# Designing a nanobody against arsenate reductase

The starting design is a nanobody modelled against a mostly helical face of bacterial arsenate reductase.

Target sequence: MSWKSEADTIKELSPKHILFLCVANSARSQMAEGIARKLAPKGTIISSAGSRPSKVNPHSVDVLQEIGIDISSHISKSVDSVDPQGVDIVITLCAEEVCPVFWGSAKLFHWGLPDPTSELDSFRAVRDELLKRLIYLFRK

Starting design: DVQLQESGGGLVQAGGSLRLSCAASGSILDFYFMGWWRQAPGKEREFVARIDEDGDTALADSVKGRFTISIDSAENTLALQMNRLKPEDTAVYYCFAILDELYWGQGTQVTVSS

Backbone model:
Amino acid sequence: MSWKSEADTIKELSPKHILFLCVANSARSQMAEGIARKLAPKGTIISSAGSRPSKVNPHSVDVLQEIGIDISSHISKSVDSVDPQGVDIVITLCAEEVCPVFWGSAKLFHWGLPDPTSELDSFRAVRDELLKRLIYLFRK
Amino acid sequence: DVQLQESGGGLVQAGGSLRLSCAASGSILDFYFMGWWRQAPGKEREFVARIDEDGDTALADSVKGRFTISIDSAENTLALQMNRLKPEDTAVYYCFAILDELYWGQGTQVTVSS
Repeated sequence: MSWKSEADTIKELSPKHILFLCVANSARSQMAEGIARKLAPKGTIISSAGSRPSKVNPHSVDVLQEIGIDISSHISKSVDSVDPQGVDIVITLCAEEVCPVFWGSAKLFHWGLPDPTSELDSFRAVRDELLKRLIYLFRK
Repeated sequence: DVQLQESGGGLVQAGGSLRLSCAASGSILDFYFMGWWRQAPGKEREFVARIDEDGDTALADSVKGRFTISIDSAENTLALQMNRLKPEDTAVYYCFAILDELYWGQGTQVTVSS
């Protein structure tokens, strides 16, 4: 491990652009993007993408709205559409699948989280884990 | 572990007002943000309001202009001022707070009669 030691490393790098990746860019990486945009220092670029993009899952929108974070305008998009120039940090969220390869000089970290099931509580569990990690990452 | 305790709920006639408070066991100035959500029987959770550590607020469209969220740092409480209450506002109201993770209280019942 640990994700905490990786978060400490990321803090030391003072990144300007963090990219969250998963397969579908519908749940894990979308929730991560929403939370990180709320917590990150002003001026930090936060984005997300997937290797096989689909649609933002309505449960992702619902569980973030429960704590007042609005991702209703987010779009699922391909990792291939992301300009690798300027991306400092990539955090992959895939637990069980091969994560996409990202070109460029970005430093890669792996925070594998289970893909949520169709149950709303499963999305809440992923949201709460992402909150814990991202709070730790962005706290001074 | 953070403890949150809501108070101020009760029965009120439509058009009336209530003030909810949320007491926290730690300093509320340390939280990233605090807020309120509500749940009526048989309904999903509904976001009501949040206030950020910088004092920025957000309110659900259904309560804008009627509800105000604030922090009383001297009392170490989060408050929700609810004016012009409607029967649709009937719900259990829960305080939530984000410090190192998400915490919430046990809730306080608000009942608005017509």

With each chain numbered sequentially, the binder's CDR1 lies against target Lys38, Leu39, Ile135 and Arg139. CDR2 reaches target Lys38 and Gly68, while CDR3 meets Ile67, Lys132 and Ile135. The binder's framework covers target Gln65 through Gly68 and Arg124.

All structures and binding effects here are computed, not measured. Each step alters the working design, the best so far.

## Step 1: E101K

Problem: Binder Glu101, in CDR3, forms a salt bridge with target Lys132. Is E101K predicted to outperform the starting design?

Solution: No, it is on par and is not kept. Lys101 only grazes target Ile135, while binder Ile98 gains contact with target Leu131. The bridge seems dispensable.

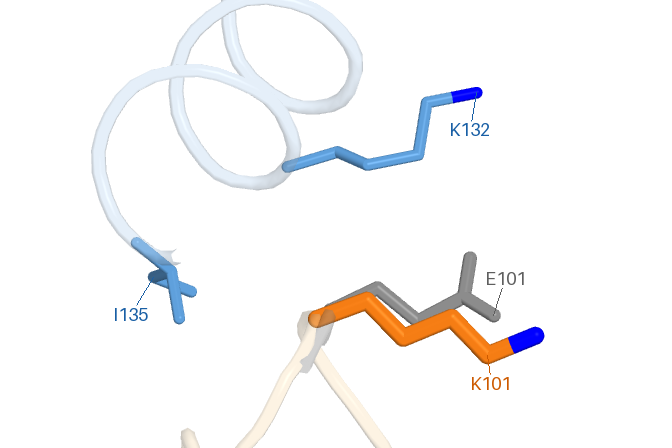
E101K near target Lys132 and Ile135, with the old side chain gray, the new one orange and target residues blue. Here and below, any dashes link polar atoms that lie close in one sampled model; the discussion ignores those that don't recur across predictions.

## Step 2: Y32F, D52T, F96Y, I98P

Problem: Binder Tyr32 touches target Leu39, Ile135 and Arg139, hydrogen-bonding to the Arg139 backbone. Binder Asp52, Phe96 and Ile98 meet target Lys38, Ile67 and Ile135, respectively. Is predicted binding increased, decreased or unchanged?

Solution: Greatly decreased, so the set is dropped. Phe32 lacks the hydrogen bond and Thr52 loses a salt bridge, although Tyr96 bonds to the target Ile67 backbone. No single substitution can be blamed.

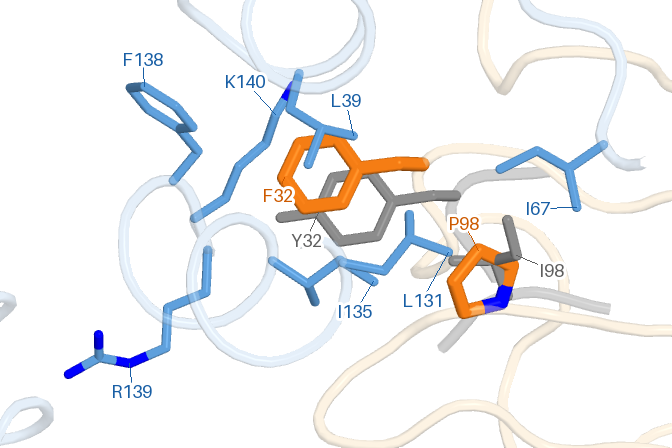
Y32F and I98P near target Leu39, Ile135 and Arg139.

## Step 3: D100Y

Problem: Binder Asp100, in CDR3, brushes target Lys132 and Ile135. Does D100Y raise, lower or preserve predicted binding?

Solution: It preserves it and is set aside. Tyr100 also skims target Arg139, but probably sits too peripherally for its ring to matter.

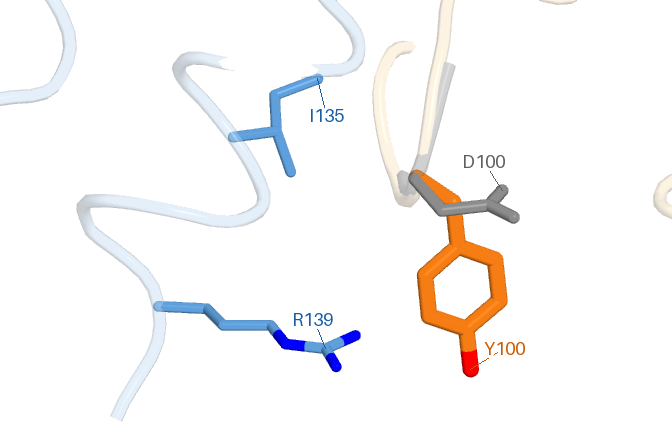
D100Y near target Ile135 and Arg139.

## Step 4: Y32I

Problem: Binder Tyr32, in CDR1, rests on target Leu39, Ile135 and Arg139, with a backbone bond to the last. What is the expected effect of Y32I?

Solution: It is expected to enhance binding and joins the working design. Ile32 keeps those neighbors without the hydrogen bond. Binder Glu53 gains a salt bridge to target Arg139 as Asp52 loses its own, and Ile98 shifts from target Ile135 to Ile67 and Leu131. A smaller hydrophobic side chain may let the loops settle better.

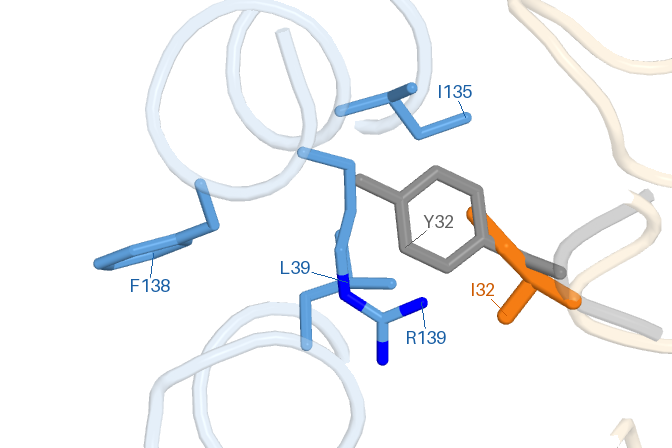
Y32I near target Leu39, Ile135, Phe138 and Arg139.

## Step 5: A58L

Problem: Binder Ala58, in CDR2, has no stable contact with the target. In which direction does A58L push predicted binding?

Solution: Upward, and it is carried forward. Leu58 reaches target Gly68. Glycine has no side chain, so leucine plausibly covers exposed backbone that alanine cannot reach.

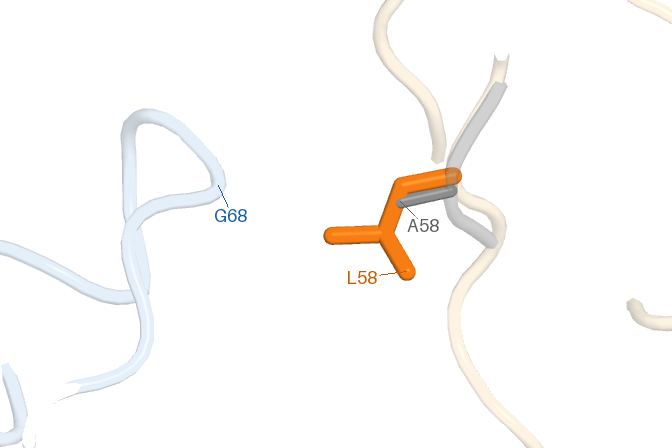
A58L beside target Gly68.

## Step 6: E101G

Problem: Binder Glu101 lies against target Lys132. Will E101G let the modelled binder engage more strongly?

Solution: No, about as strongly, so glutamate stays. Gly101 only grazes target Ile135. With both charge reversal and side-chain removal tolerated, this position appears to contribute little.

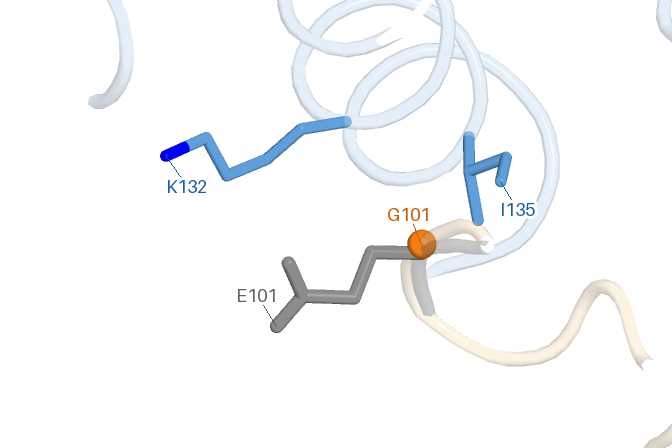
E101G near target Lys132 and Ile135.

## Step 7: R50S

Problem: Binder Arg50, in CDR2, hydrogen-bonds to the target Gly68 backbone but sits near the like-charged target Lys38. Is R50S predicted to outperform the working design?

Solution: No, it underperforms and is dropped. Ser50 makes no lasting contact, and binder Ile98 slips from target Ile67 to Ile135. Arginine's backbone bond probably outweighs any repulsion.

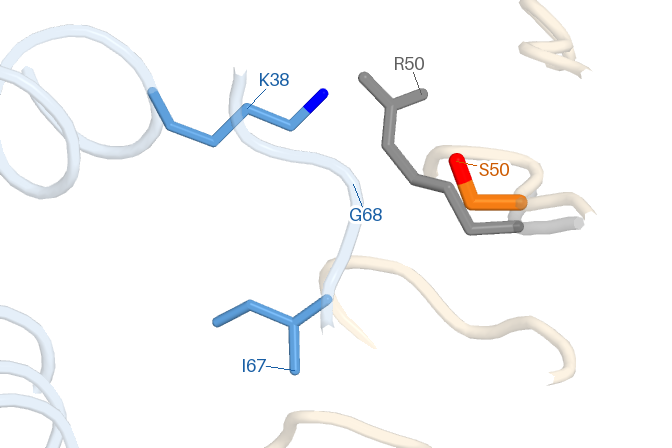
R50S near target Lys38, Ile67 and Gly68.

## Step 8: I32L, F33M, D56S, D100N

Problem: Binder Ile32 touches target Leu39, Ile135 and Arg139, and binder Phe33 touches target Lys38 and Ile69. Binder Asp56 has no steady partner, and Asp100 only skims the target. How would you classify the predicted change in binding?

Solution: Increased, and all four are kept. Leu32 retains target Ile135 and Arg139, and Met33 retains Lys38. Binder Arg50 adds a bond to the target Ile67 backbone, and Asp52 regains its bridge to Lys38. These polar gains may explain the result, but no substitution can be credited alone.

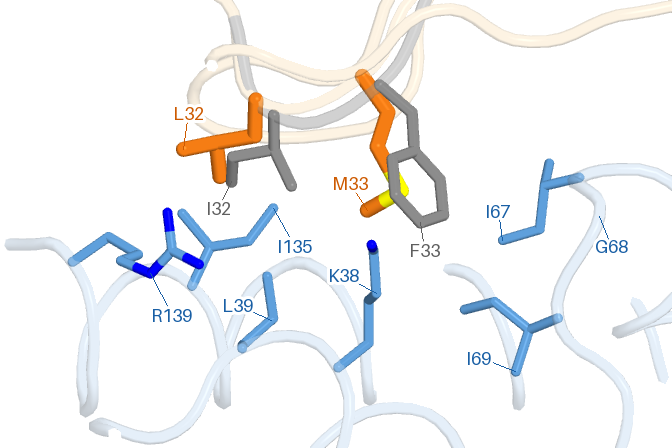
I32L and F33M near target Lys38, Leu39, Ile135 and Arg139.

## Step 9: L32F, E53R, L58W, F96Y

Problem: Binder Leu32 touches target Ile135 and Arg139, and binder Glu53 pairs with that arginine. Binder Leu58 and Phe96 cover target Gly68 and Ile67. Do these substitutions raise, lower or preserve predicted binding?

Solution: They lower it sharply and are discarded. Arg53 and Trp58 lose touch with the target, and binder Arg50 loses its bond to target Ile67, although Tyr96 forms one. Placing a positive charge near target Arg139 may contribute.

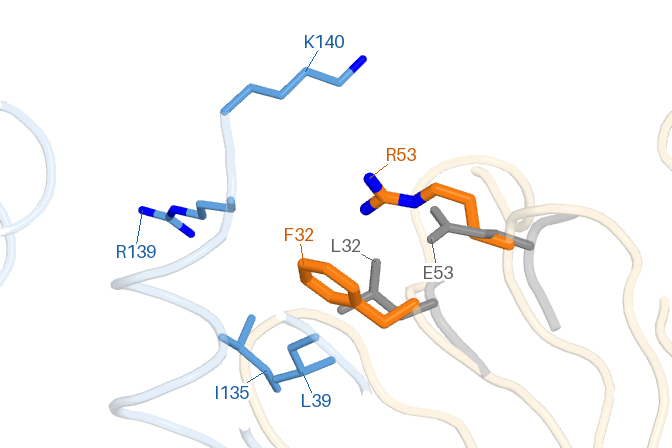
L32F and E53R near target Leu39, Ile135 and Arg139.

## Step 10: L58M, F96H, I98L, N100Y

Problem: Binder Leu58 covers target Gly68, binder Phe96 and Ile98 share target Ile67, and binder Asn100 brushes target Lys132 and Ile135. What effect is expected?

Solution: Binding is expected to diminish greatly, and the set is dropped. No reliable binding arrangement emerges, so contacts cannot explain the result. Disturbing both partners of target Ile67 is one possible cause.

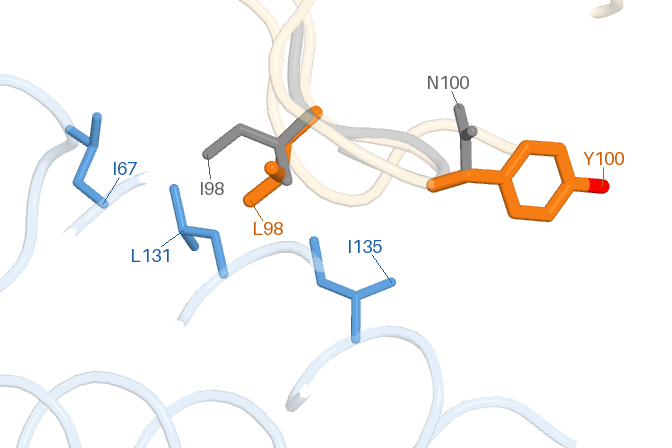
I98L and N100Y near target Ile67, Leu131 and Ile135.

## Step 11: D52I, L58A, L99D, L102K

Problem: Binder Asp52 pairs with target Lys38, and binder Leu58 covers Gly68. In CDR3, Leu99 grazes target Ile135 and Leu102 rests on target Ile67 and Leu131. Which way does predicted binding move?

Solution: Steeply downward, so nothing is kept. The binder's placement is uncertain. Undoing A58L, removing a salt bridge and putting charges beside hydrophobic residues could each cost something.

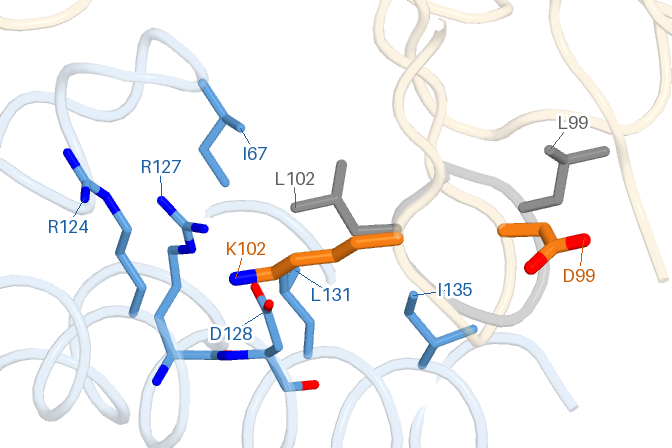
L102K and L99D overlaid on the earlier pose, near target Ile67, Leu131 and Ile135.

## Step 12: N100S

Problem: Binder Asn100 lightly touches target Lys132 and Ile135. Will N100S let the modelled binder engage more strongly?

Solution: No, about as strongly, and asparagine stays. Ser100 adds only a glancing contact with target Lys140, again suggesting a peripheral position.

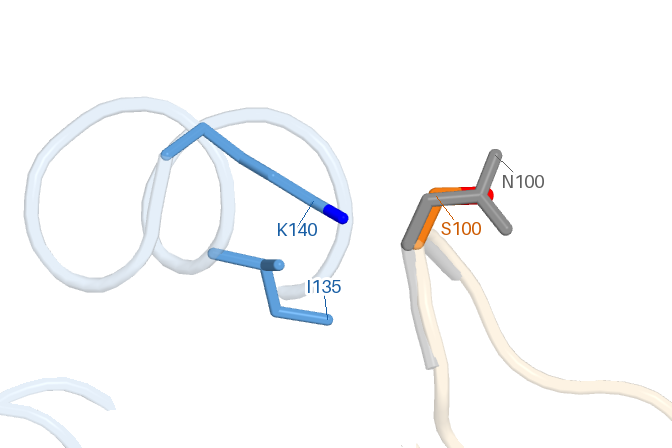
N100S near target Ile135 and Lys140.

## Step 13: L32A, D52E, N100V, L102M

Problem: Binder Leu32 meets target Ile135 and Arg139, Asp52 bridges to target Lys38, Asn100 skims target Lys132 and Ile135, and Leu102 meets target Ile67 and Leu131. Is this variant predicted to outperform the working design?

Solution: No, it falls far short and is dropped. Without a dependable modelled complex the cause is unclear, though alanine may be too small for the hydrophobic patch facing position 32.

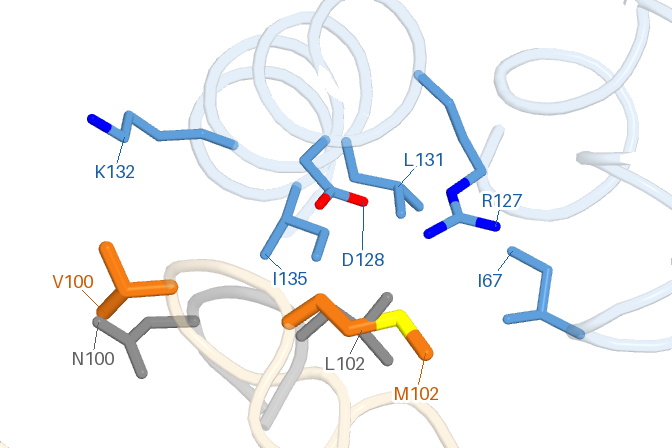
L102M and N100V near target Ile67, Leu131, Lys132 and Ile135.

## Step 14: R50Q

Problem: Binder Arg50 now hydrogen-bonds to the backbone of target Ile67 and Gly68. Is predicted binding increased, decreased or unchanged by R50Q?

Solution: Greatly decreased, so arginine stays. Gln50 only brushes the target, and new hydrophobic contacts from binder Ile98 and Trp104 do not compensate. Like serine, glutamine seems to lack the reach and hydrogen-bonding geometry needed here.

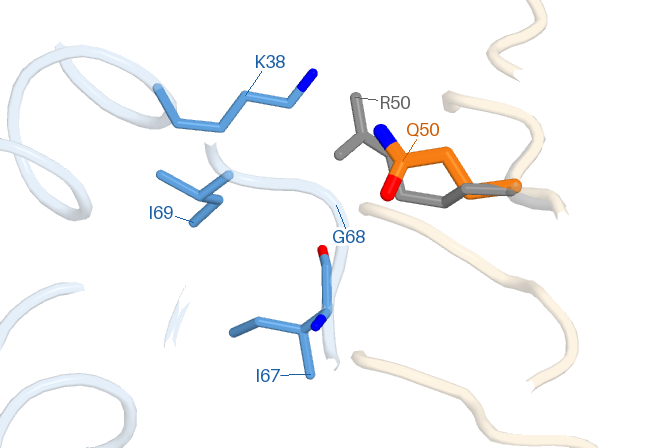
R50Q near target Lys38, Ile67, Gly68 and Ile69.

## Step 15: L58Y, F96Y, N100P, L102I

Problem: Binder Leu58 covers target Gly68, binder Phe96 and Leu102 press on target Ile67, and binder Asn100 lies at the rim. Do these substitutions raise, lower or preserve predicted binding?

Solution: They lower it sharply and are discarded. Tyr58 loses contact, Ile102 only grazes the target, and binder Leu32 and Glu53 release target Arg139. Tyr96 again bonds to the target Ile67 backbone, but its own effect is never isolated.

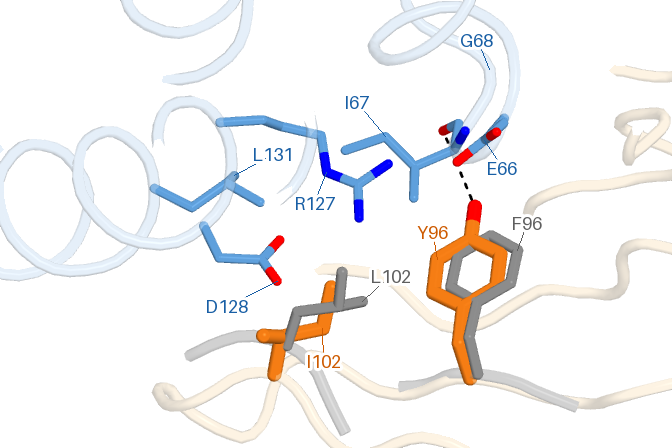
L102I and F96Y near target Ile67, Gly68 and Leu131.

## Step 16: L99I

Problem: Binder Leu99, in CDR3, just reaches target Ile135. What is the expected effect of L99I?

Solution: Essentially none, so leucine stays. Ile99 forms a backbone hydrogen bond with target Arg139 while binder Glu53 loses its bridge there, and the two changes may cancel.

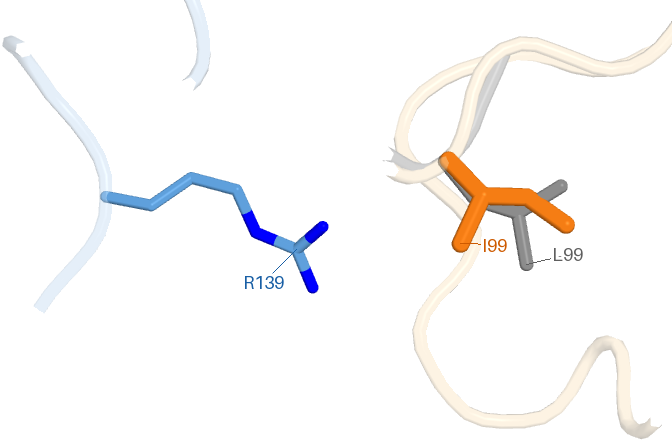
L99I near target Arg139.

## Step 17: F96I

Problem: Binder Phe96, at the base of CDR3, rests on target Ile67. In which direction does F96I push predicted binding?

Solution: Steeply downward, and it is dropped. Ile96 makes no stable contact, and binder Leu32, Met33 and Arg45 lose contacts with target Arg139, Lys38 and Glu66, respectively. Phenylalanine's reach probably helps seat the whole interface.

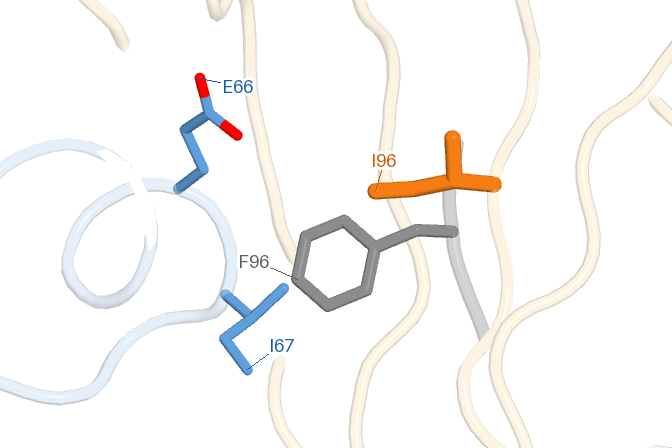
F96I near target Glu66 and Ile67.

## What this target wants

The best design comes from step 8 and differs from the start by Y32L, F33M, D56S, A58L and D100N. It is predicted to bind far better than the start, with a confidently modelled interface.

Final design: DVQLQESGGGLVQAGGSLRLSCAASGSILDFLMMGWWRQAPGKEREFVARIDEDGSTLLADSVKGRFTISIDSAENTLALQMNRLKPEDTAVYYCFAILNELYWGQGTQVTVSS

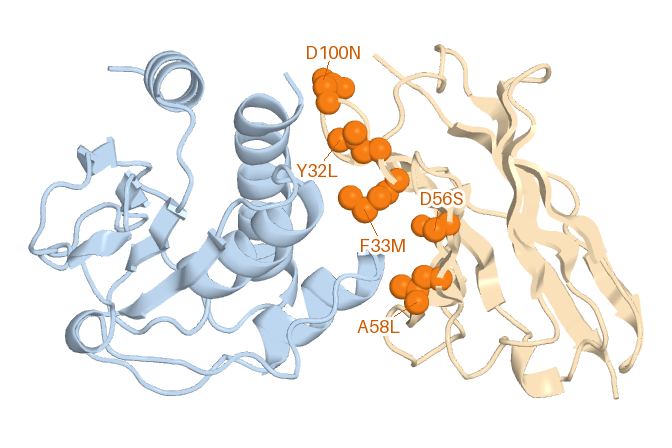
The final complex, with the target pale blue, the binder pale orange and side chains that differ from the start as orange spheres.

The predictions favor hydrophobic cover for target Ile67, supplied by binder Phe96, Ile98 and Leu102 alongside framework Phe47. They favor arginine at binder position 50 to bond with the backbone of target Ile67 and Gly68, leucine at 58 over Gly68, and a medium aliphatic side chain at 32 against target Ile135 and Arg139. Binder Asp52 and Glu53 complement target Lys38 and Arg139, though neither is tested alone. Binder positions 99, 100 and 101 tolerate every single substitution tried.

The clearest changes to avoid are shortening binder Arg50 and replacing Phe96 with isoleucine. Aromatics at 58, tyrosine at 96 and replacements for Leu102 appear only in combinations predicted to bind far worse, so they warrant caution, although their individual effects remain unknown.